# A helical minibinder against an Arthrobacter STAS/SEC14 domain protein

The starting design was a 94-residue minibinder that rested helices 1, 4 and 5 against a STAS/SEC14 domain-containing protein from Arthrobacter. All structures and effects on binding described here were computed by a prediction model, not measured in a laboratory.

Target sequence: MSQIVLGSPAPLRSCPAASTVFPALPAPPCRFCSGSFCVRVEPRLLSLWWATGSVLGLADLAGAAEVIRDVSDGYRLPLVVHLQGMVGIAAAARTLILESSLSSRIAYVGTGPVDQVIAAFLDQGLSETRYFECPRAAQEWALGGRDG

Starting binder sequence: SEEEKEFKKEQKEMLKIIDELEREGSVSKKEAKSQRRKIKKATPESIVAFLKRHADDPFARKALERVQQGPSAKELLLILFNLIQHFPDEDINQ

Folding the sequences together gives this model.
């Protein structure tokens, strides 16, 4: 099943954005939502949530990249990516992320030290990256660097 | 021991993840076979020893910092899985 429902109205149980483990920002409808990831368009940036405990493979990454490319319309918008207790990343998926130029800045929001290690695996690509545990701080950093 | 049982439990979970990645095409049949072998042979001690041998690598150094803080079996195997992706030609268990 490759067809994806945009603007899904089922945010509470099937939406990765609804499963955040710390006080969440208000949750407007996602531009894209599946059981694997959600993308939300915010003023001057994009937010992405990976499902809690996810393993990032090529299919989910390709889907996320396609959504980001579609909603960015040629711009390299800052990204805020919520890891939410990620288990791991396949080598092929990591390579694709590191070779991607879809964004100039990626703020990774994690829930603790393991997410921080995962973010470090992603820190050698074309985008400037930084790790946060506060979503608001991540947004502020991402927006302050949009000119870089 | 209880620690050994937890580590073996997490090994089994990691093997399932490799199976899933192979099924979806993220990992080739040859790669999956190699990764499963490395996961099955690993011990908490061999993971830490590998990290110490590669302490000049930024990823290994960050992982070593985490491991020195008393990691769970799940955290150790998550680190191992990602190390295997980063060092595919290394013998983790030497």

Binder helix 5 ran along a target loop, with N82 hydrogen-bonded to the backbone of target I89 and Q85 to that of target A91. On the same helix, F81 lay against target G88, L78 against target V87 and V114, and E75 against target V114.

Helix 4 covered a mostly nonpolar helical surface, setting binder F59 on target F121, K62 on target V117 and A120, and R66 on target P113. From helix 1, binder I17 and L21 met target V55, while S26 in the following loop bonded to the backbone of target L58. All replacements below were in the binder, and each candidate was compared with the incumbent, the best design up to that point.

## The target loop leading into A91

The first candidate combined L21V with Q85N, and its predicted binding was weaker. Binder L21 had touched target V55 and A90, while Q85 had reached the backbone of target A91. Both replacements kept the chemistry but shortened the side chain, so lost reach is a possible cause. The candidate could not be placed reliably on the target, leaving its contacts unknown.

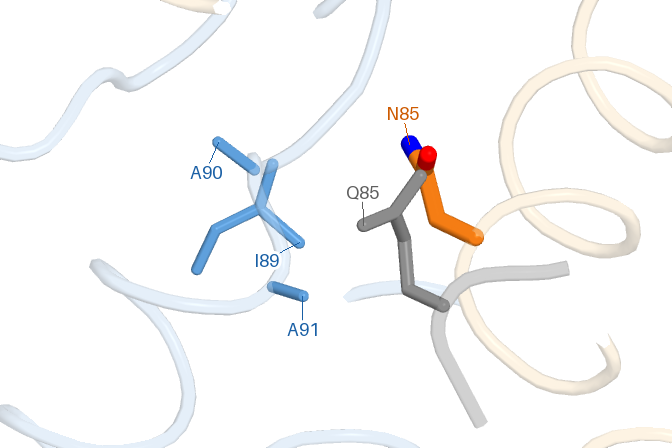
Binder Q85N, with the old side chain in gray, the new one in orange, and target I89, A90 and A91 in blue. Dashes in these pictures mark polar contacts in a single prediction; the text goes by what most predictions agree on, which may be fewer bonds.

F59L with N82Y was also expected to reduce affinity. Binder F59 and N82 had both leaned on target F121, and the small amide of N82 had bonded to the loop backbone. Removing one ring may have cost packing, and adding another may have crowded the loop, but no dependable pose emerged to distinguish these ideas.

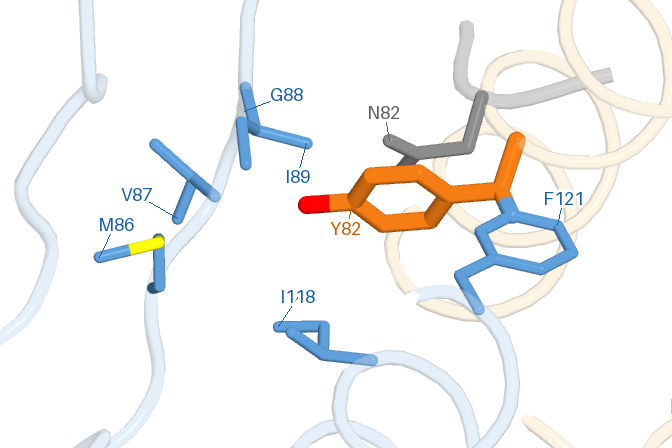
Binder N82Y among target V87, G88, I89, I118 and F121.

Q85W, made alone, was predicted to weaken binding, so the starting design remained the incumbent. Glutamine had fitted against target A90 and A91 while making its backbone hydrogen bond. The new placement was uncertain, but a bulky indole probably could not reproduce that geometry.

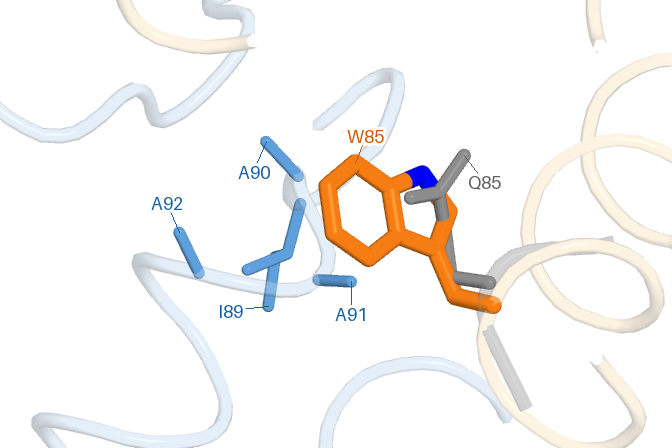
Binder Q85W, laid onto the earlier design's pose, beside target I89, A90, A91 and A92.

## The flanks at target V55 and P113

With I17K, the binder was predicted to bind more tightly, and this candidate became the incumbent. On helix 1, lysine kept the contact with target V55 and extended to target V87, which binder M14 now touched too. Its long carbon chain can cover nonpolar surface while leaving the charge in water, which may have suited this site.

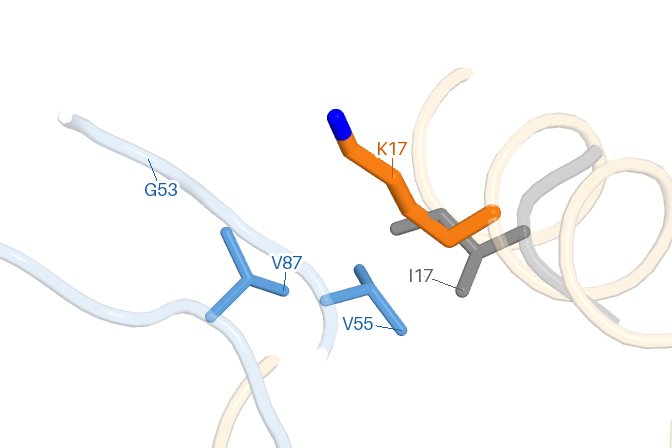
Binder I17K near target G53, V55 and V87.

Adding R66I and H86M was expected to enhance affinity, and both were carried forward. Binder I66 touched target V114 as well as P113, and M86 on helix 5 took over histidine's contact with target F121. Binder K17 gained a hydrogen bond to the backbone of target G53, although K62 left target A120. Both replacements put nonpolar side chains on nonpolar surface, a plausible benefit that could not be assigned to either alone.

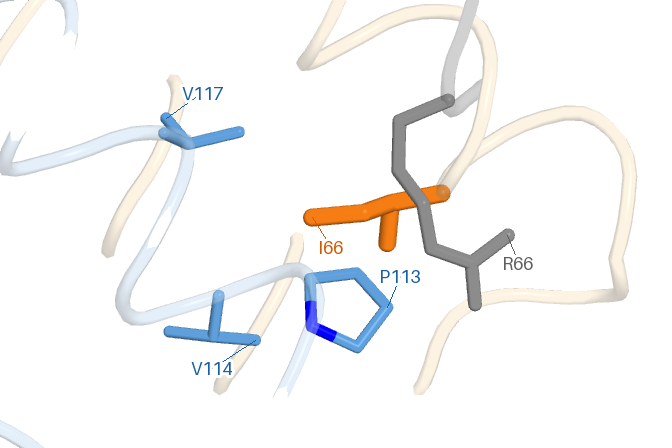
Binder R66I alongside target P113, V114 and V117.

Predicted binding was far weaker after K17F and F81M. In the incumbent, binder K17 and F81 shared target V55, and F81 also covered target G88. Phenylalanine has no side-chain hydrogen-bond donor, and methionine lacks a flat face to lay over glycine. Either might have mattered, but the modelled complex was too uncertain to show how.

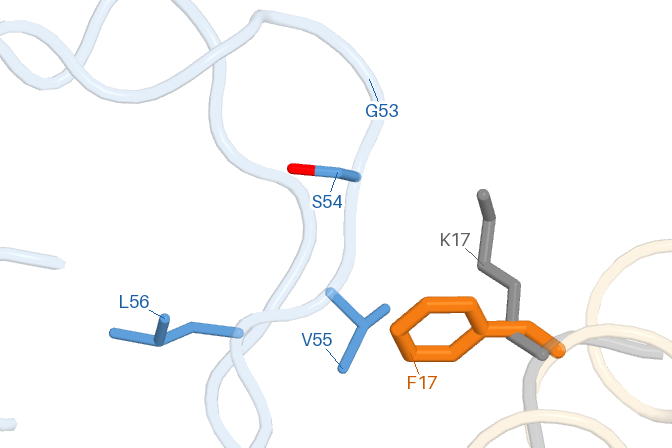
Binder K17F, superimposed on the earlier design's pose, with target G53, S54, V55 and L56.

The candidate carrying E24L and M86Y was far inferior by the score. Binder E24 on helix 1 had touched target G57 and bonded to the backbone of target A59, whereas leucine found no lasting contact. Y86 kept target F121 and added target R94, but the binder shifted, and K17 lost target G53 and V55. Loosening of helix 1 may have outweighed the added packing.

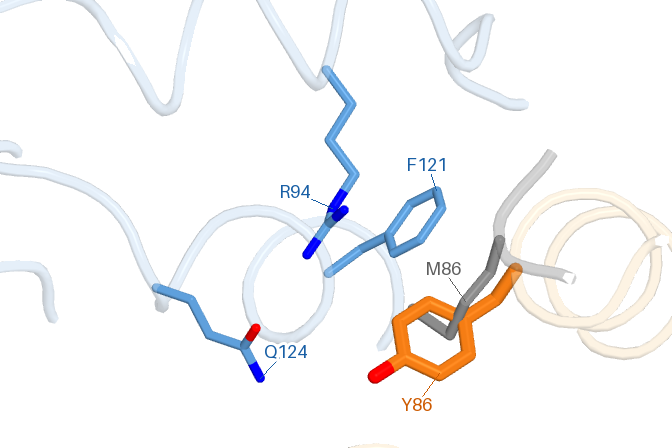
Binder M86Y next to target R94, F121 and Q124.

Pairing E24F with Q85I was predicted to weaken binding greatly. Binder E24 and Q85 had bonded to the target backbone at A59 and A91, respectively, and neither new side chain could do so. No trustworthy pose resulted, so blaming those lost bonds remains an inference.

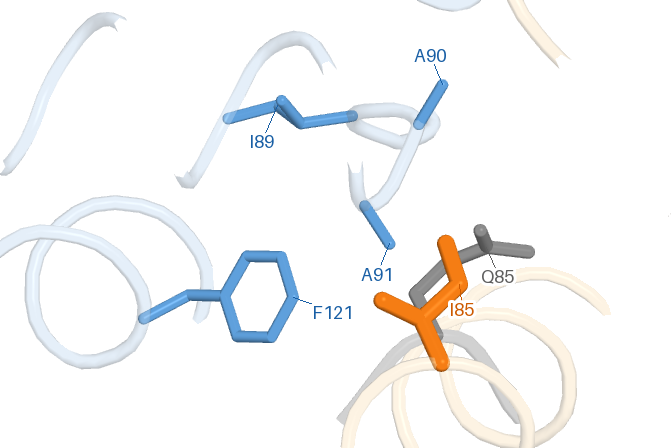
Binder Q85I, overlaid on the earlier design's pose, near target I89, A90, A91 and F121.

K62R and I66R, both on helix 4, were expected to reduce affinity sharply. Binder R62 kept target V117 and added Q116, while R66 held target P113 but lost V114. Charged guanidinium groups probably suited this nonpolar surface poorly. That agreed with the earlier candidate containing R66I, although neither isolated position 66.

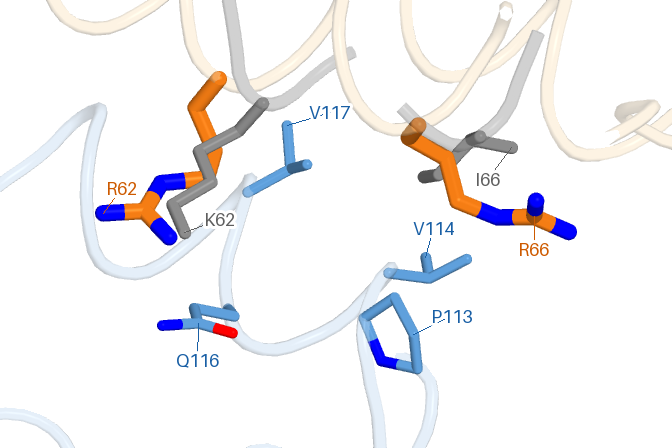
Binder I66R and K62R with target P113, V114, Q116 and V117.

A candidate with L21S and F81I was predicted to bind more weakly and was set aside. Binder L21 and F81 had together covered target V55, G88 and A90, but neither smaller replacement stayed in contact. The binder shifted, and E24 lost its bond to target A59, suggesting that the larger side chains had helped seat this flank.

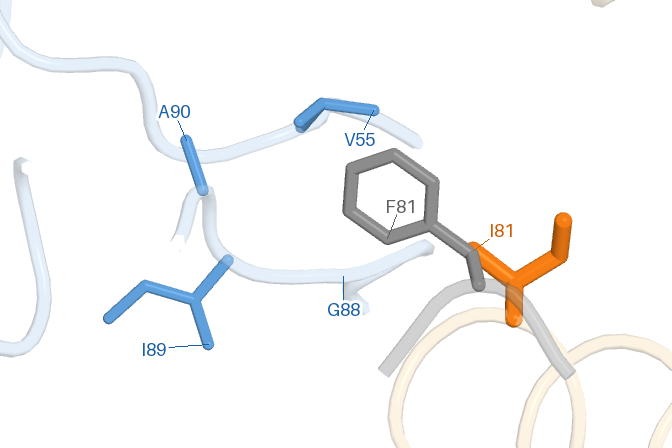
Binder F81I beside target V55, G88, I89 and A90.

## Between target V87 and V114

L78E alone was predicted to strengthen binding greatly, giving a new incumbent. On helix 5, glutamate touched the same target residues as leucine, V87 and V114. Elsewhere, binder F59 traded target V117 for A120, N82 regained target F121, and K17 lost its bond to target G53. These contacts did not explain so large a gain. Perhaps the site favored a carbon stem ending in a polar group, but no hydrogen bond or salt bridge appeared for E78.

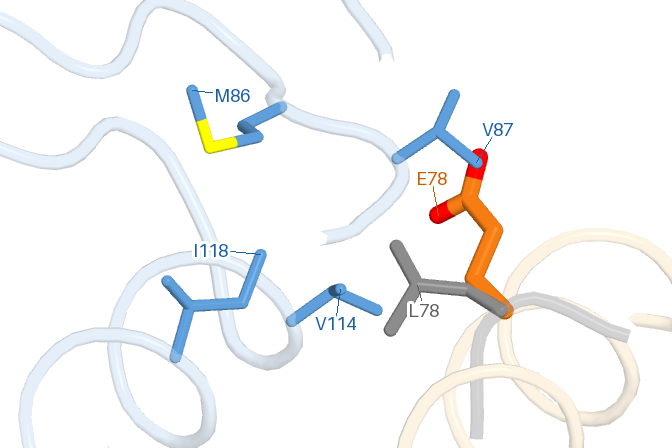
Binder L78E among target M86, V87, V114 and I118.

N82W made predicted binding much weaker. Asparagine had bonded to the backbone of target V87 and I89. Tryptophan bonded to that of target M86 and V87 instead, and spread across the loop and onto target I118 and F121. The binder moved, and its helix 1 lost packing at M14, K17 and L21. The ring seems to have gained local contact at the expense of the overall fit.

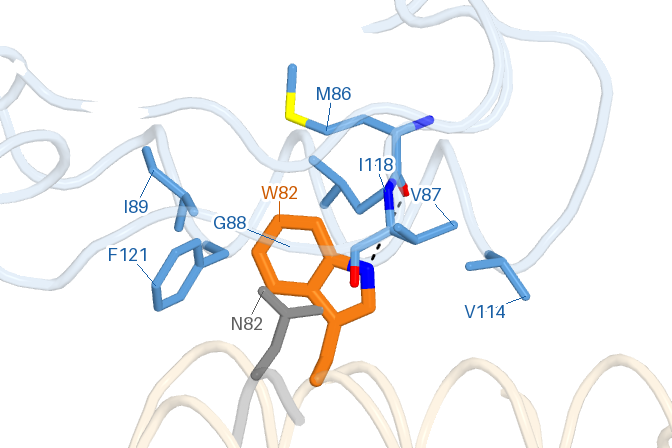
Binder N82W with target M86, V87, G88, I89, I118 and F121.

## The edges at target G57 and R94

S26I together with L83I was superior by the score, and both entered the incumbent. In the binder loop, I26 gave up serine's bond to target L58 and only grazed target V55, G57 and A90. Position 83 on helix 5 had no consistent target contact before or after. Binder F59 and I79 gained target V117, and K62 gained target A120, while M14, K17 and L21 lost some packing. Any benefit may thus have been indirect, and its source was unresolved.

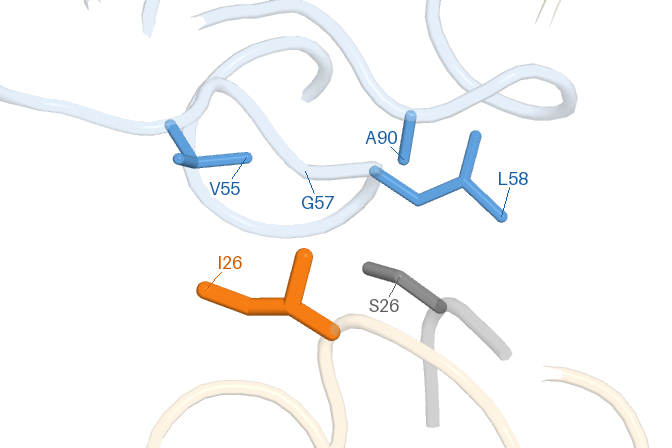
Binder S26I near target V55, G57, L58 and A90.

E78Q with M86Y left predicted binding about the same, so the incumbent stayed. Binder Q78 retained target V87 and V114, while Y86 kept methionine's contacts with target R94 and F121 and added a hydrogen bond to target Q124. Unless opposing effects cancelled, position 78 did not need a negative charge. The result also cast suspicion on E24L in the earlier pairing with M86Y, although the surrounding sequence differed.

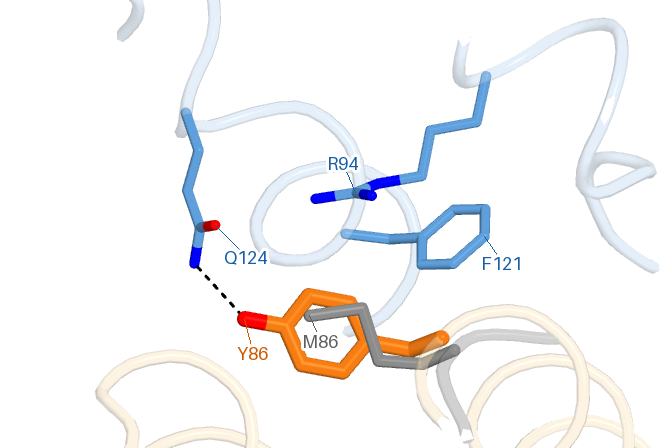
Binder M86Y alongside target R94, F121 and Q124.

## The helical face around target F121 and the neighboring loops

Combining F59W and E78F was expected to reduce affinity greatly. Binder W59 held target A120 and F121 but lost V117, and I66 slipped off target Q116 and V117. F78 added target I118 to the contacts glutamate had made. The larger rings may have unsettled helix 4, or position 78 may have missed its polar tip, in keeping with the comparison between leucine and glutamate.

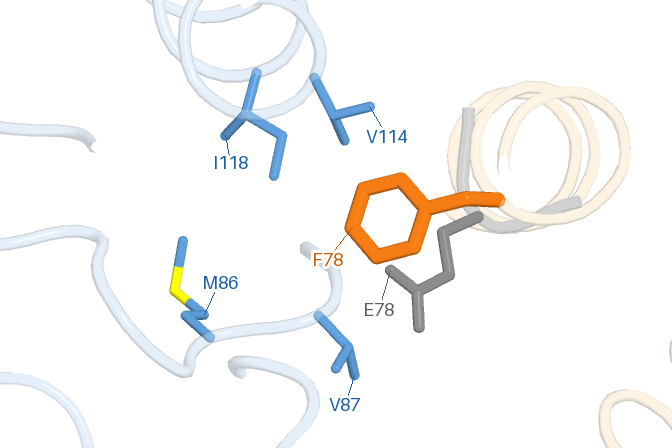
Binder E78F amid target M86, V87, V114 and I118.

With I66H and N82F, the binder was predicted to bind far more weakly. Binder I66 had covered target P113, Q116 and V117, and N82 had bonded to the loop backbone. No reliable arrangement was found for the candidate. Still, tyrosine, tryptophan and phenylalanine at position 82 had each appeared in an inferior candidate, consistent with a site suited to a small amide.

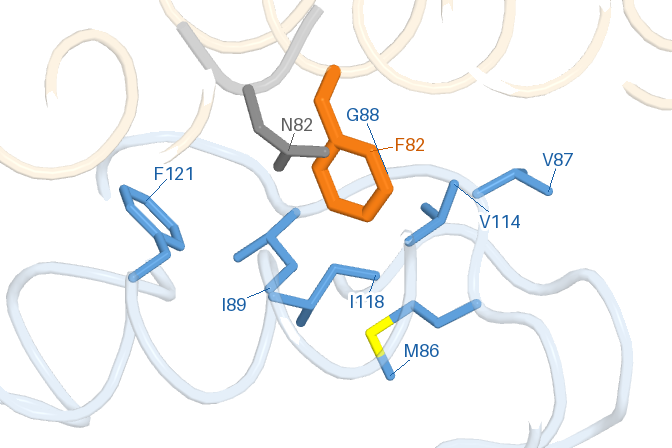
Binder N82F among target V87, G88, I89, I118 and F121.

L21E on its own was predicted to weaken binding by a large margin. Glutamate on helix 1 still touched target V55, as leucine had, so the contacts alone gave no explanation. A likely cost was shielding a carboxylate from water against a nonpolar side chain. The same substitution had the opposite predicted effect at position 78, showing how much the setting mattered.

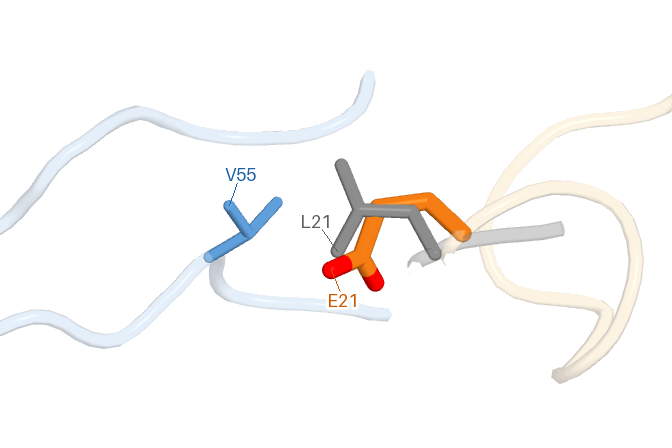
Binder L21E beside target V55.

## The interface as a whole

The best design carried I17K, S26I, R66I, L78E, L83I and H86M. Its predicted binding was far stronger than that of the starting design, and its interface was modelled with confidence.

Final binder sequence: SEEEKEFKKEQKEMLKKIDELEREGIVSKKEAKSQRRKIKKATPESIVAFLKRHADDPFARKALEIVQQGPSAKELLEILFNIIQMFPDEDINQ

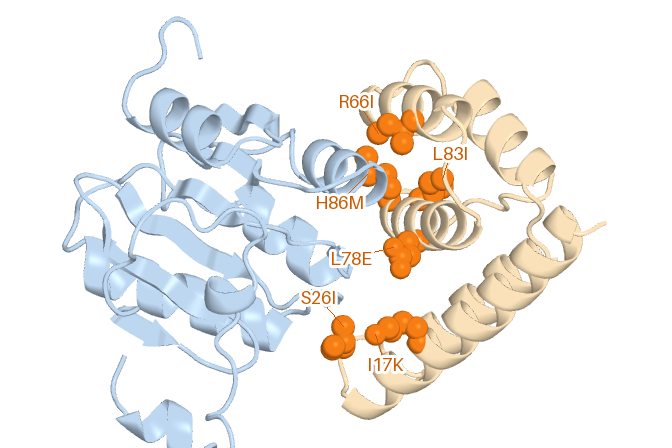
The whole final complex, with the target in pale blue, the binder in pale orange, and side chains that differ from the start as orange spheres.

For this target, the predictions favored a helix that presented amides to the backbone: compact N82 for target V87 and I89, and longer Q85 for target A91. Beside them, binder position 78 did best with a polar tip, either glutamate or, in one paired candidate, glutamine.

Around those residues, the predictions favored nonpolar cover. Binder L21 and F81 lay on target V55, with F81 also over target G88. Binder F59, I66 and I79 covered the target's helical face from P113 to F121, and methionine, or possibly tyrosine, at binder position 86 met target R94 and F121. On helix 1, lysine was preferred to isoleucine at position 17, although its contacts did not persist, and E24 was best left in place.

The clearest things to avoid, each predicted to weaken binding on its own, were tryptophan at binder position 82 or 85 and glutamate at 21. Paired replacements argued less directly against other aromatic rings at 78 and 82, smaller side chains at 21 and 81, asparagine or isoleucine at 85, and arginine facing target P113 and V117.